# Mutations in a minibinder designed against serine acetyltransferase

Target, serine acetyltransferase: MDIPTSTRIDGNPIVHHPVGLVISDNAHIENNVQLRQNTTIGVRRSGGPAPRLREGADIGANVVILGGVTVGERATIGAGSVVLIDIPPGAIAVGNPARIVRKDQ

Starting binder, 71 residues: SVSKKEFKEILNFLIKNIKKNPQAAIASLIKYADKISKKYLEELLKKAKKVEKYEAGRTLITILKVYIKDA

The binder meets the target through helices 2 and 4. The target site combines hydrophobic residues (V22, V64, L66, V82, L84), polar residues (N38, T40, N96) and a basic loop carrying R44, R45 and S46. All complexes are modeled, and the binding outcomes drawn from them are predictions, not measurements. Below, target residues are labeled as such, and all others belong to the binder. Each round mutates the working design, the best so far, and only improvements are carried forward.

Round 1. I26V+E55N+R58K+V66A alters V66, which rests against target R44 and L84, and R58, whose backbone hydrogen-bonds to target N96; I26 and E55 graze the surface. The predicted effect is to reduce binding sharply. No reliable complex emerges, so lost packing from the smaller A66 is only one possible cause.

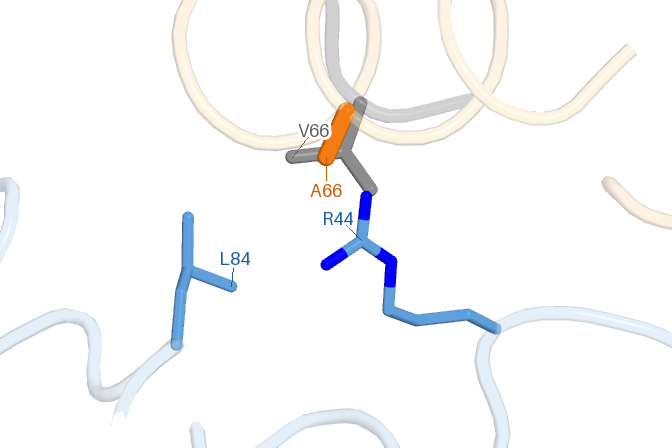
V66A beside target R44 and L84, with the old side chain gray, the new one orange and target residues blue. In every panel, a dashed line is a polar contact in that particular model; the description keeps to bonds found in a majority of the models.

Round 2. A27E+E55P+I63K+V66I changes peripheral E55 and three packing residues: A27 against target V22, I63 against target V64 and L66, and V66 against target R44 and L84. With these mutations, we expect much looser binding. The binder cannot be placed with confidence. Charges facing hydrophobic surfaces are probably costly, and proline may disturb helix 4.

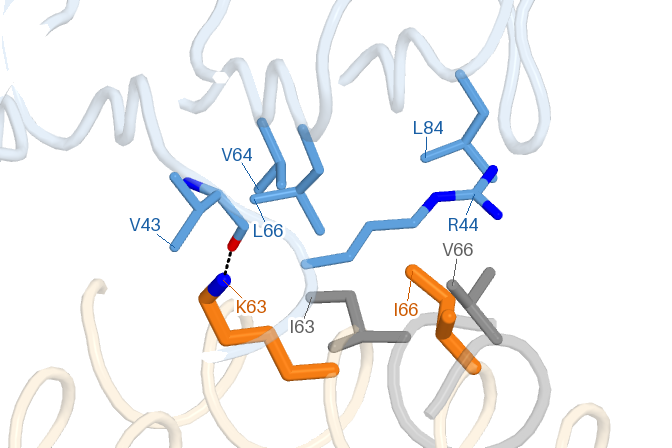
I63K+V66I with target R44, V64, L66 and L84.

Round 3. A27V+S28T+D34E+E55Q changes A27 at target V22, the outlying S28 and E55, and D34, which lies against target R45 and S46 and hydrogen-bonds to the serine's backbone and side chain. If tested, it is predicted to come out far ahead, and it becomes the working design. V27 and E34 keep the same partners, perhaps with better fit and reach. T62 gains contact with target V82, I63 leaves target L66, and the Y67 hydrogen bond moves from the backbone of target V43 to that of target R44. No single mutation can be credited.

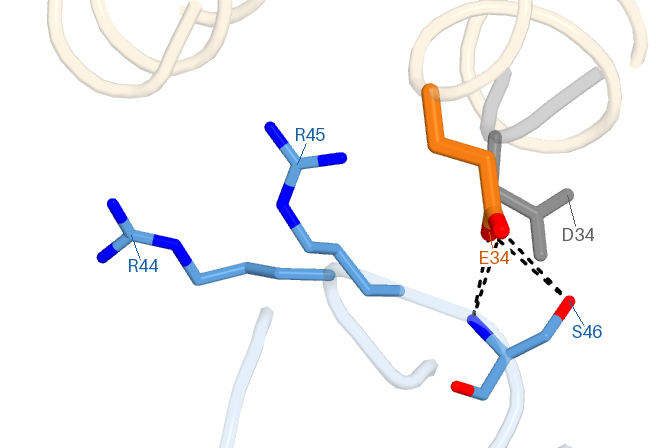
D34E with target R44, R45 and S46.

Round 4. V27L+E34Y+I63V+Y67W replaces V27 at target V22, I63 near target V64, and two hydrogen-bonding partners of the basic loop, E34 and Y67. This variant is predicted to be a far weaker binder than the working design. Its pose is uncertain; three larger side chains may crowd the interface.

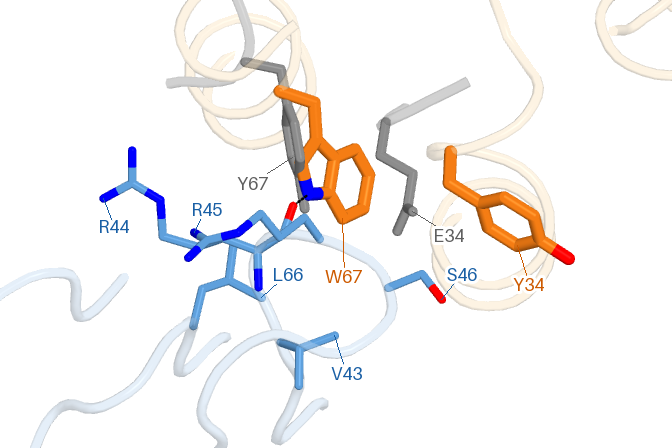
E34Y+Y67W with target V43, R44, R45, S46 and L66.

Round 5. E34S+Q55M replaces the glutamate bonded to target S46 and a glutamine that skims target N62 and G80. Its computed effect is to reduce binding. M55 settles against target N62, but S34 loses both hydrogen bonds, and Y67 loses its own. Serine is probably too short to hold the loop.

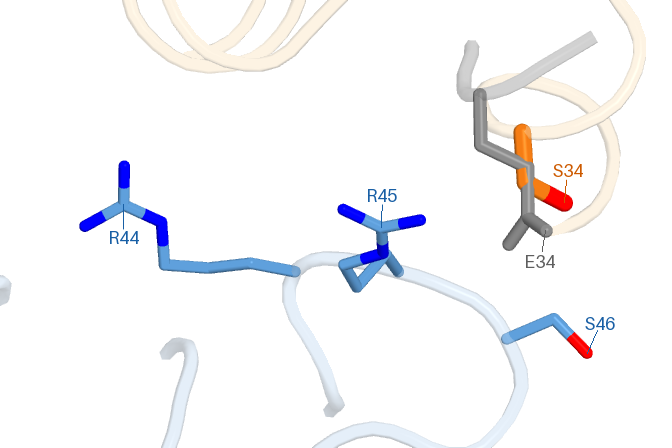
E34S with target R44, R45 and S46.

Round 6. K4E+L11I+V27A+Q55E changes two helix 1 residues outside the interface, V27 at target V22, and peripheral Q55. If we introduce them, we expect much looser binding. A27 hardly reaches target V22, E34 loses one bond to target S46, and Y67 returns to the backbone of target V43. This partial reversal of round 3 suggests that valine helps seat helix 2, although the other mutations may contribute.

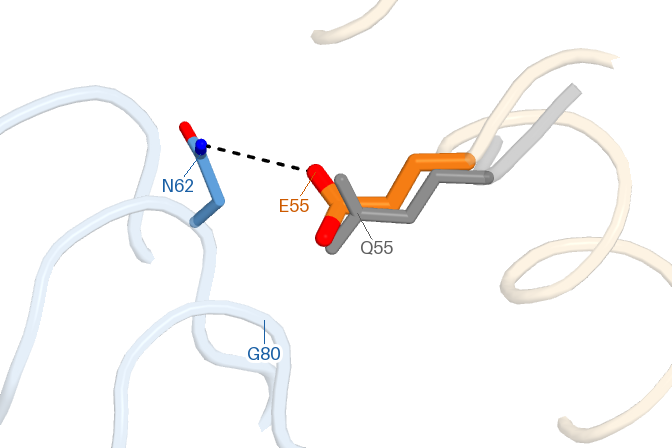
Q55E with target N62 and G80.

Round 7. A48V+G57A changes residues in helices 3 and 4, neither in sustained contact with the target. In a test, the pair is expected to come out ahead of the working design, and both mutations are carried forward. The contacts do not explain the gain. Alanine favors helices more than glycine does, and valine may improve internal packing, so a steadier fold is plausible.

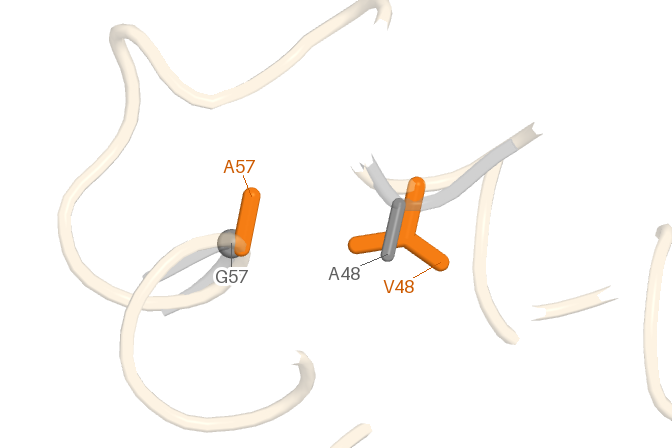
A48V+G57A, with no target residue close enough to draw.

Round 8. Q23L+E34D+Q55E+V66Y alters Q23, which now hydrogen-bonds to target T40 and the backbone of target G20, along with E34 at the basic loop, peripheral Q55, and V66 at target R44 and L84. The variant is modeled as a far weaker binder. Y66 adds contact with target L66, but L23 forms neither hydrogen bond, and D34 keeps only the bond to the target S46 backbone. Extra packing apparently cannot replace these polar contacts.

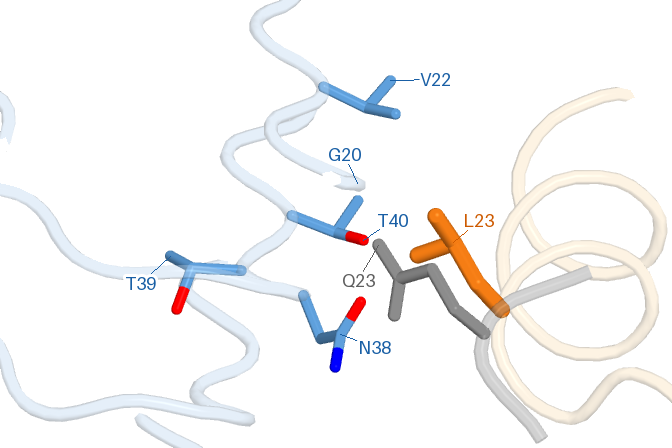
Q23L with target G20, V22, N38, T39 and T40.

Round 9. E34I+Q55I+R58Y+Y67T replaces E34 and Y67 at the basic loop, Q55 near target G80, and R58 at target N96. What this does, in the prediction, is greatly reduce binding. No dependable pose is found. Removing the carboxylate and the long phenolic side chain together may release the loop.

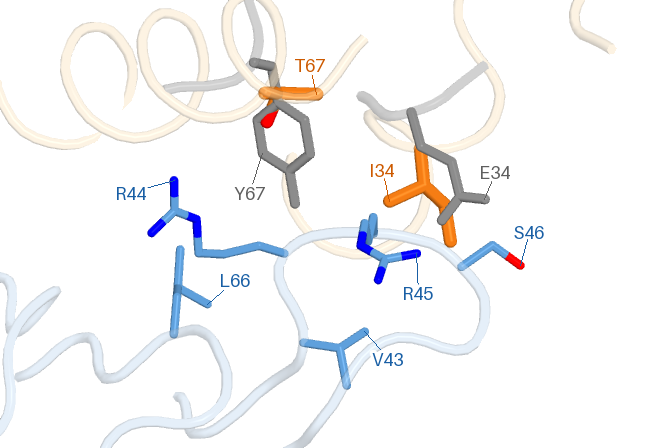
E34I+Y67T with target V43, R44, R45, S46 and L66.

Round 10. I30L+E34Y+Y67W+D70L changes I30, which rests on target L66, the loop partners E34 and Y67, and D70, which forms a salt bridge with target R44. Here we expect much looser binding. The complex is too uncertain to interpret, but losing two acids opposite a pair of arginines is a likely penalty.

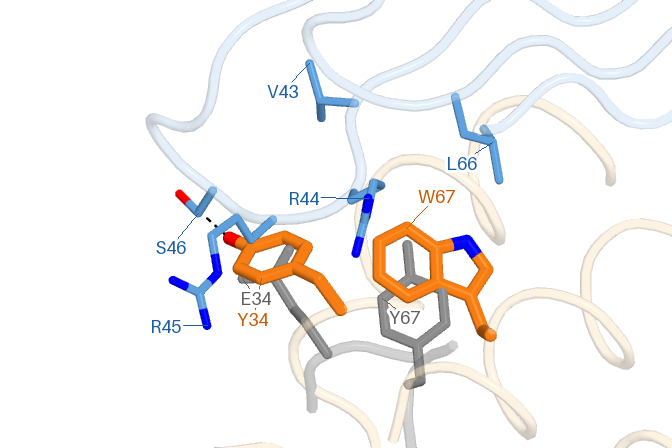
E34Y+Y67W beside target V43, R44, R45, S46 and L66.

Round 11. K4E+F7A+Y40N+E52R changes residues in helices 1 and 3 and a loop, none with a lasting target contact. If tested, it is predicted to fall far behind the working design. The contacts are unchanged and offer no explanation. The aromatic F7 and Y40 may support the binder's own fold.

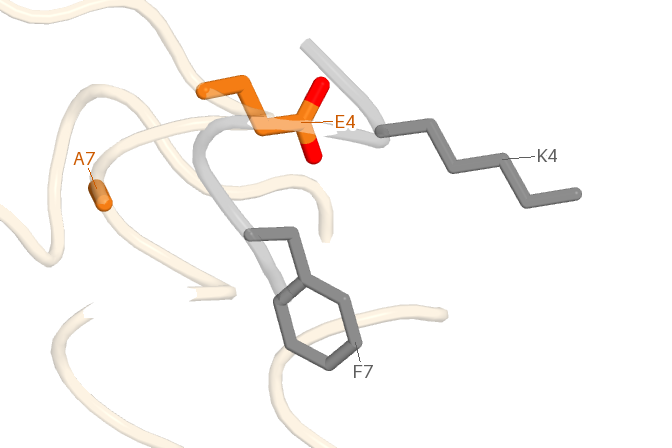
K4E+F7A, with the old binder laid onto the new pose and no target residue close enough to draw.

Round 12. E34I+R58K replaces E34, bonded to target S46, and R58, bonded through its backbone to target N96. This variant is a far weaker binder by prediction. K58 preserves the backbone bond, whereas I34 touches the loop without hydrogen bonding. Y67 also loses its bond, and T59 its packing against target V82. The missing carboxylate seems the likelier cause.

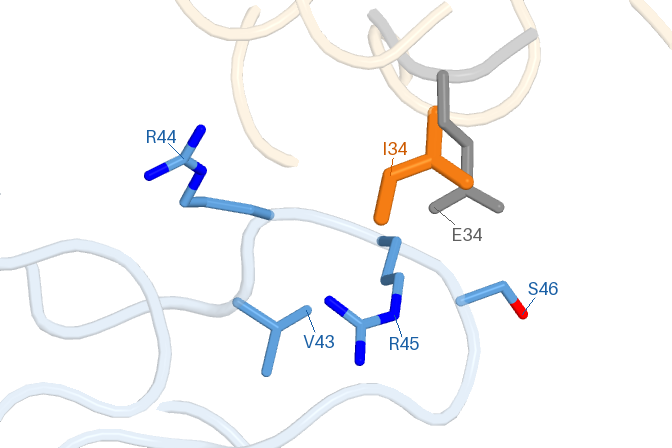
E34I with target V43, R44, R45 and S46.

Round 13. A24E+E34D+Q55L+T59P alters noncontacting A24, E34 at the basic loop, Q55 near target G80, and T59 on target V82. The modeled effect is a large loss of binding. D34 retains the loop contacts, but P59 only brushes target V82 and N96. Proline may both weaken this packing and distort helix 4.

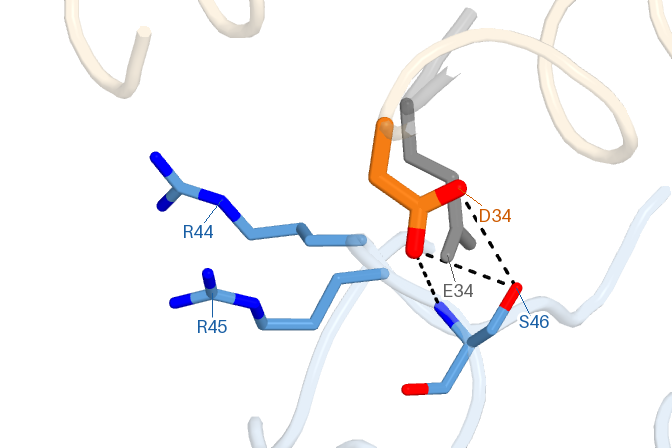
E34D with target R44, R45 and S46.

Round 14. E9K+E34D+Q55E+T59A changes noncontacting E9 and, again, the residues facing target S46, G80 and V82. On introducing them, we expect looser binding. D34 keeps both hydrogen bonds, but A59 scarcely reaches target V82, and T62 loses its packing there. Poorer coverage of this valine may account for the decline.

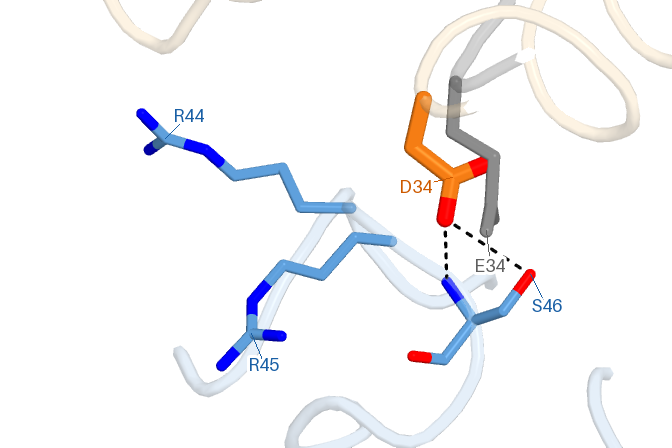
E34D beside target R44, R45 and S46.

Round 15. L44F+D70E changes L44, outside the interface in helix 3, and D70, the salt-bridge partner of target R44. If tested, it is expected to come out behind the working design. E70 bridges both target R44 and R45, so the contacts do not explain the loss. Phenylalanine may strain the fold, or the more flexible acid may be costlier to hold in place.

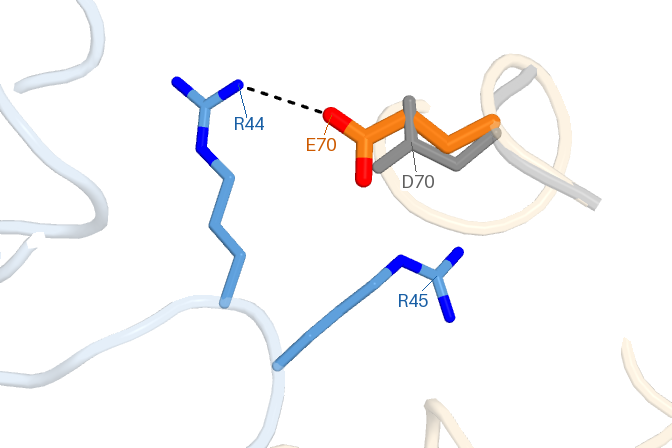
D70E with target R44 and R45.

Round 16. E34Y+T59A replaces the glutamate bonded to target S46 and a threonine lying on target V82. The variant is predicted to be a far weaker binder than the working design. Y34 lies against the loop without hydrogen bonds, and A59 makes only glancing contact. Both helices probably lose some of their hold.

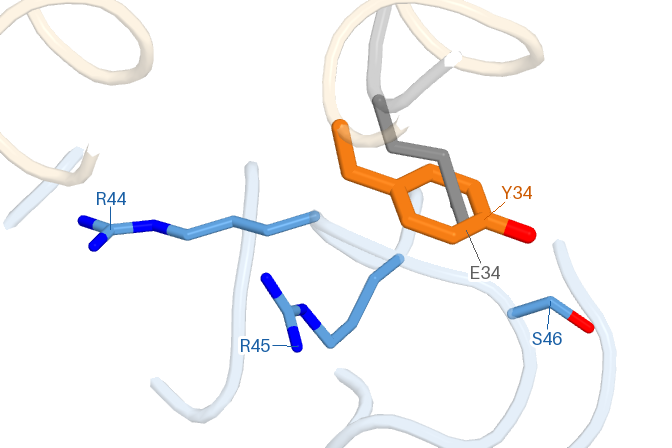
E34Y with target R44, R45 and S46.

Round 17. E34D+Y67H shortens the side chains bonded to target S46 and to the backbone of target R44. Its predicted effect is to reduce binding greatly. The hydrogen bonds persist, although D34 no longer packs against target S46. The contacts explain little of so large a loss; the smaller residues may fit the loop less closely.

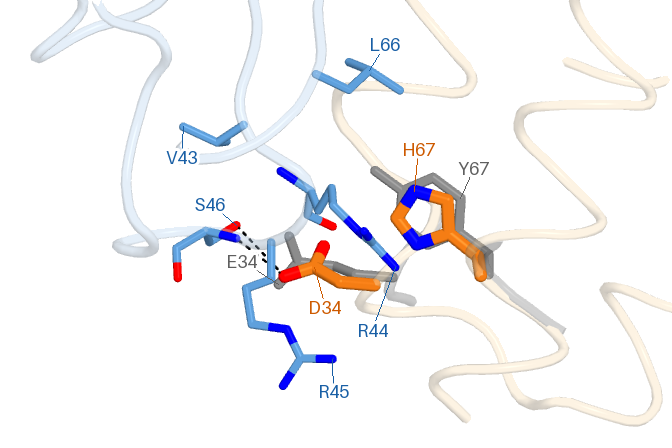
E34D+Y67H with target V43, R44, R45, S46 and L66.

The best design is that of round 7, which carries A27V+S28T+D34E+A48V+E55Q+G57A. Its interface is modeled with confidence, and it is predicted to bind far better than the starting binder.

Final binder: SVSKKEFKEILNFLIKNIKKNPQAAIVTLIKYAEKISKKYLEELLKKVKKVEKYQAARTLITILKVYIKDA

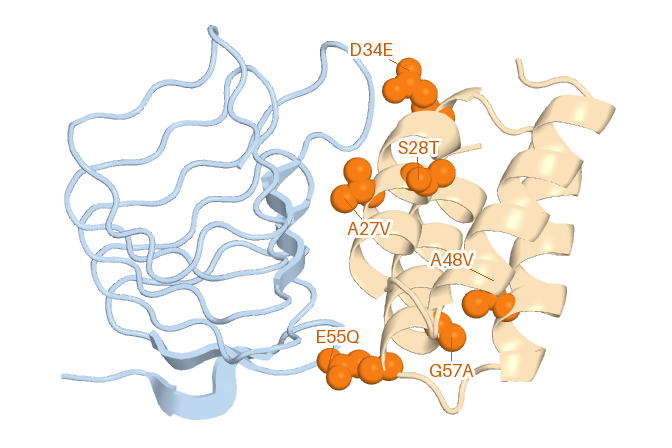
The final complex, with the target pale blue, the binder pale orange and side chains that differ from the start as orange spheres.

The predictions favor a binder that meets the target's basic loop with acids and hydrogen bonds: glutamate at 34 for target R45 and S46, and tyrosine at 67 and aspartate at 70 for target R44. Q23 adds hydrogen bonds to target G20 and T40, while T62 and the backbone of R58 engage target N96. The hydrophobic surface appears to suit compact, branched side chains: V27 on target V22, I30 on target L66, T59 and T62 on target V82, and V66 on target L84. Away from the interface, V48 and A57 are favored as a pair.

Because every round combines mutations, preferences at single positions remain inferences. The predictions disfavor variants that remove the acid at 34, replace Q23, T59 or Y67, put charges against the hydrophobic surface or proline in helix 4, or strip aromatic residues from the supporting helices. Added contacts alone are a poor guide: I63 regains packing on target L66 in several variants predicted to bind more weakly.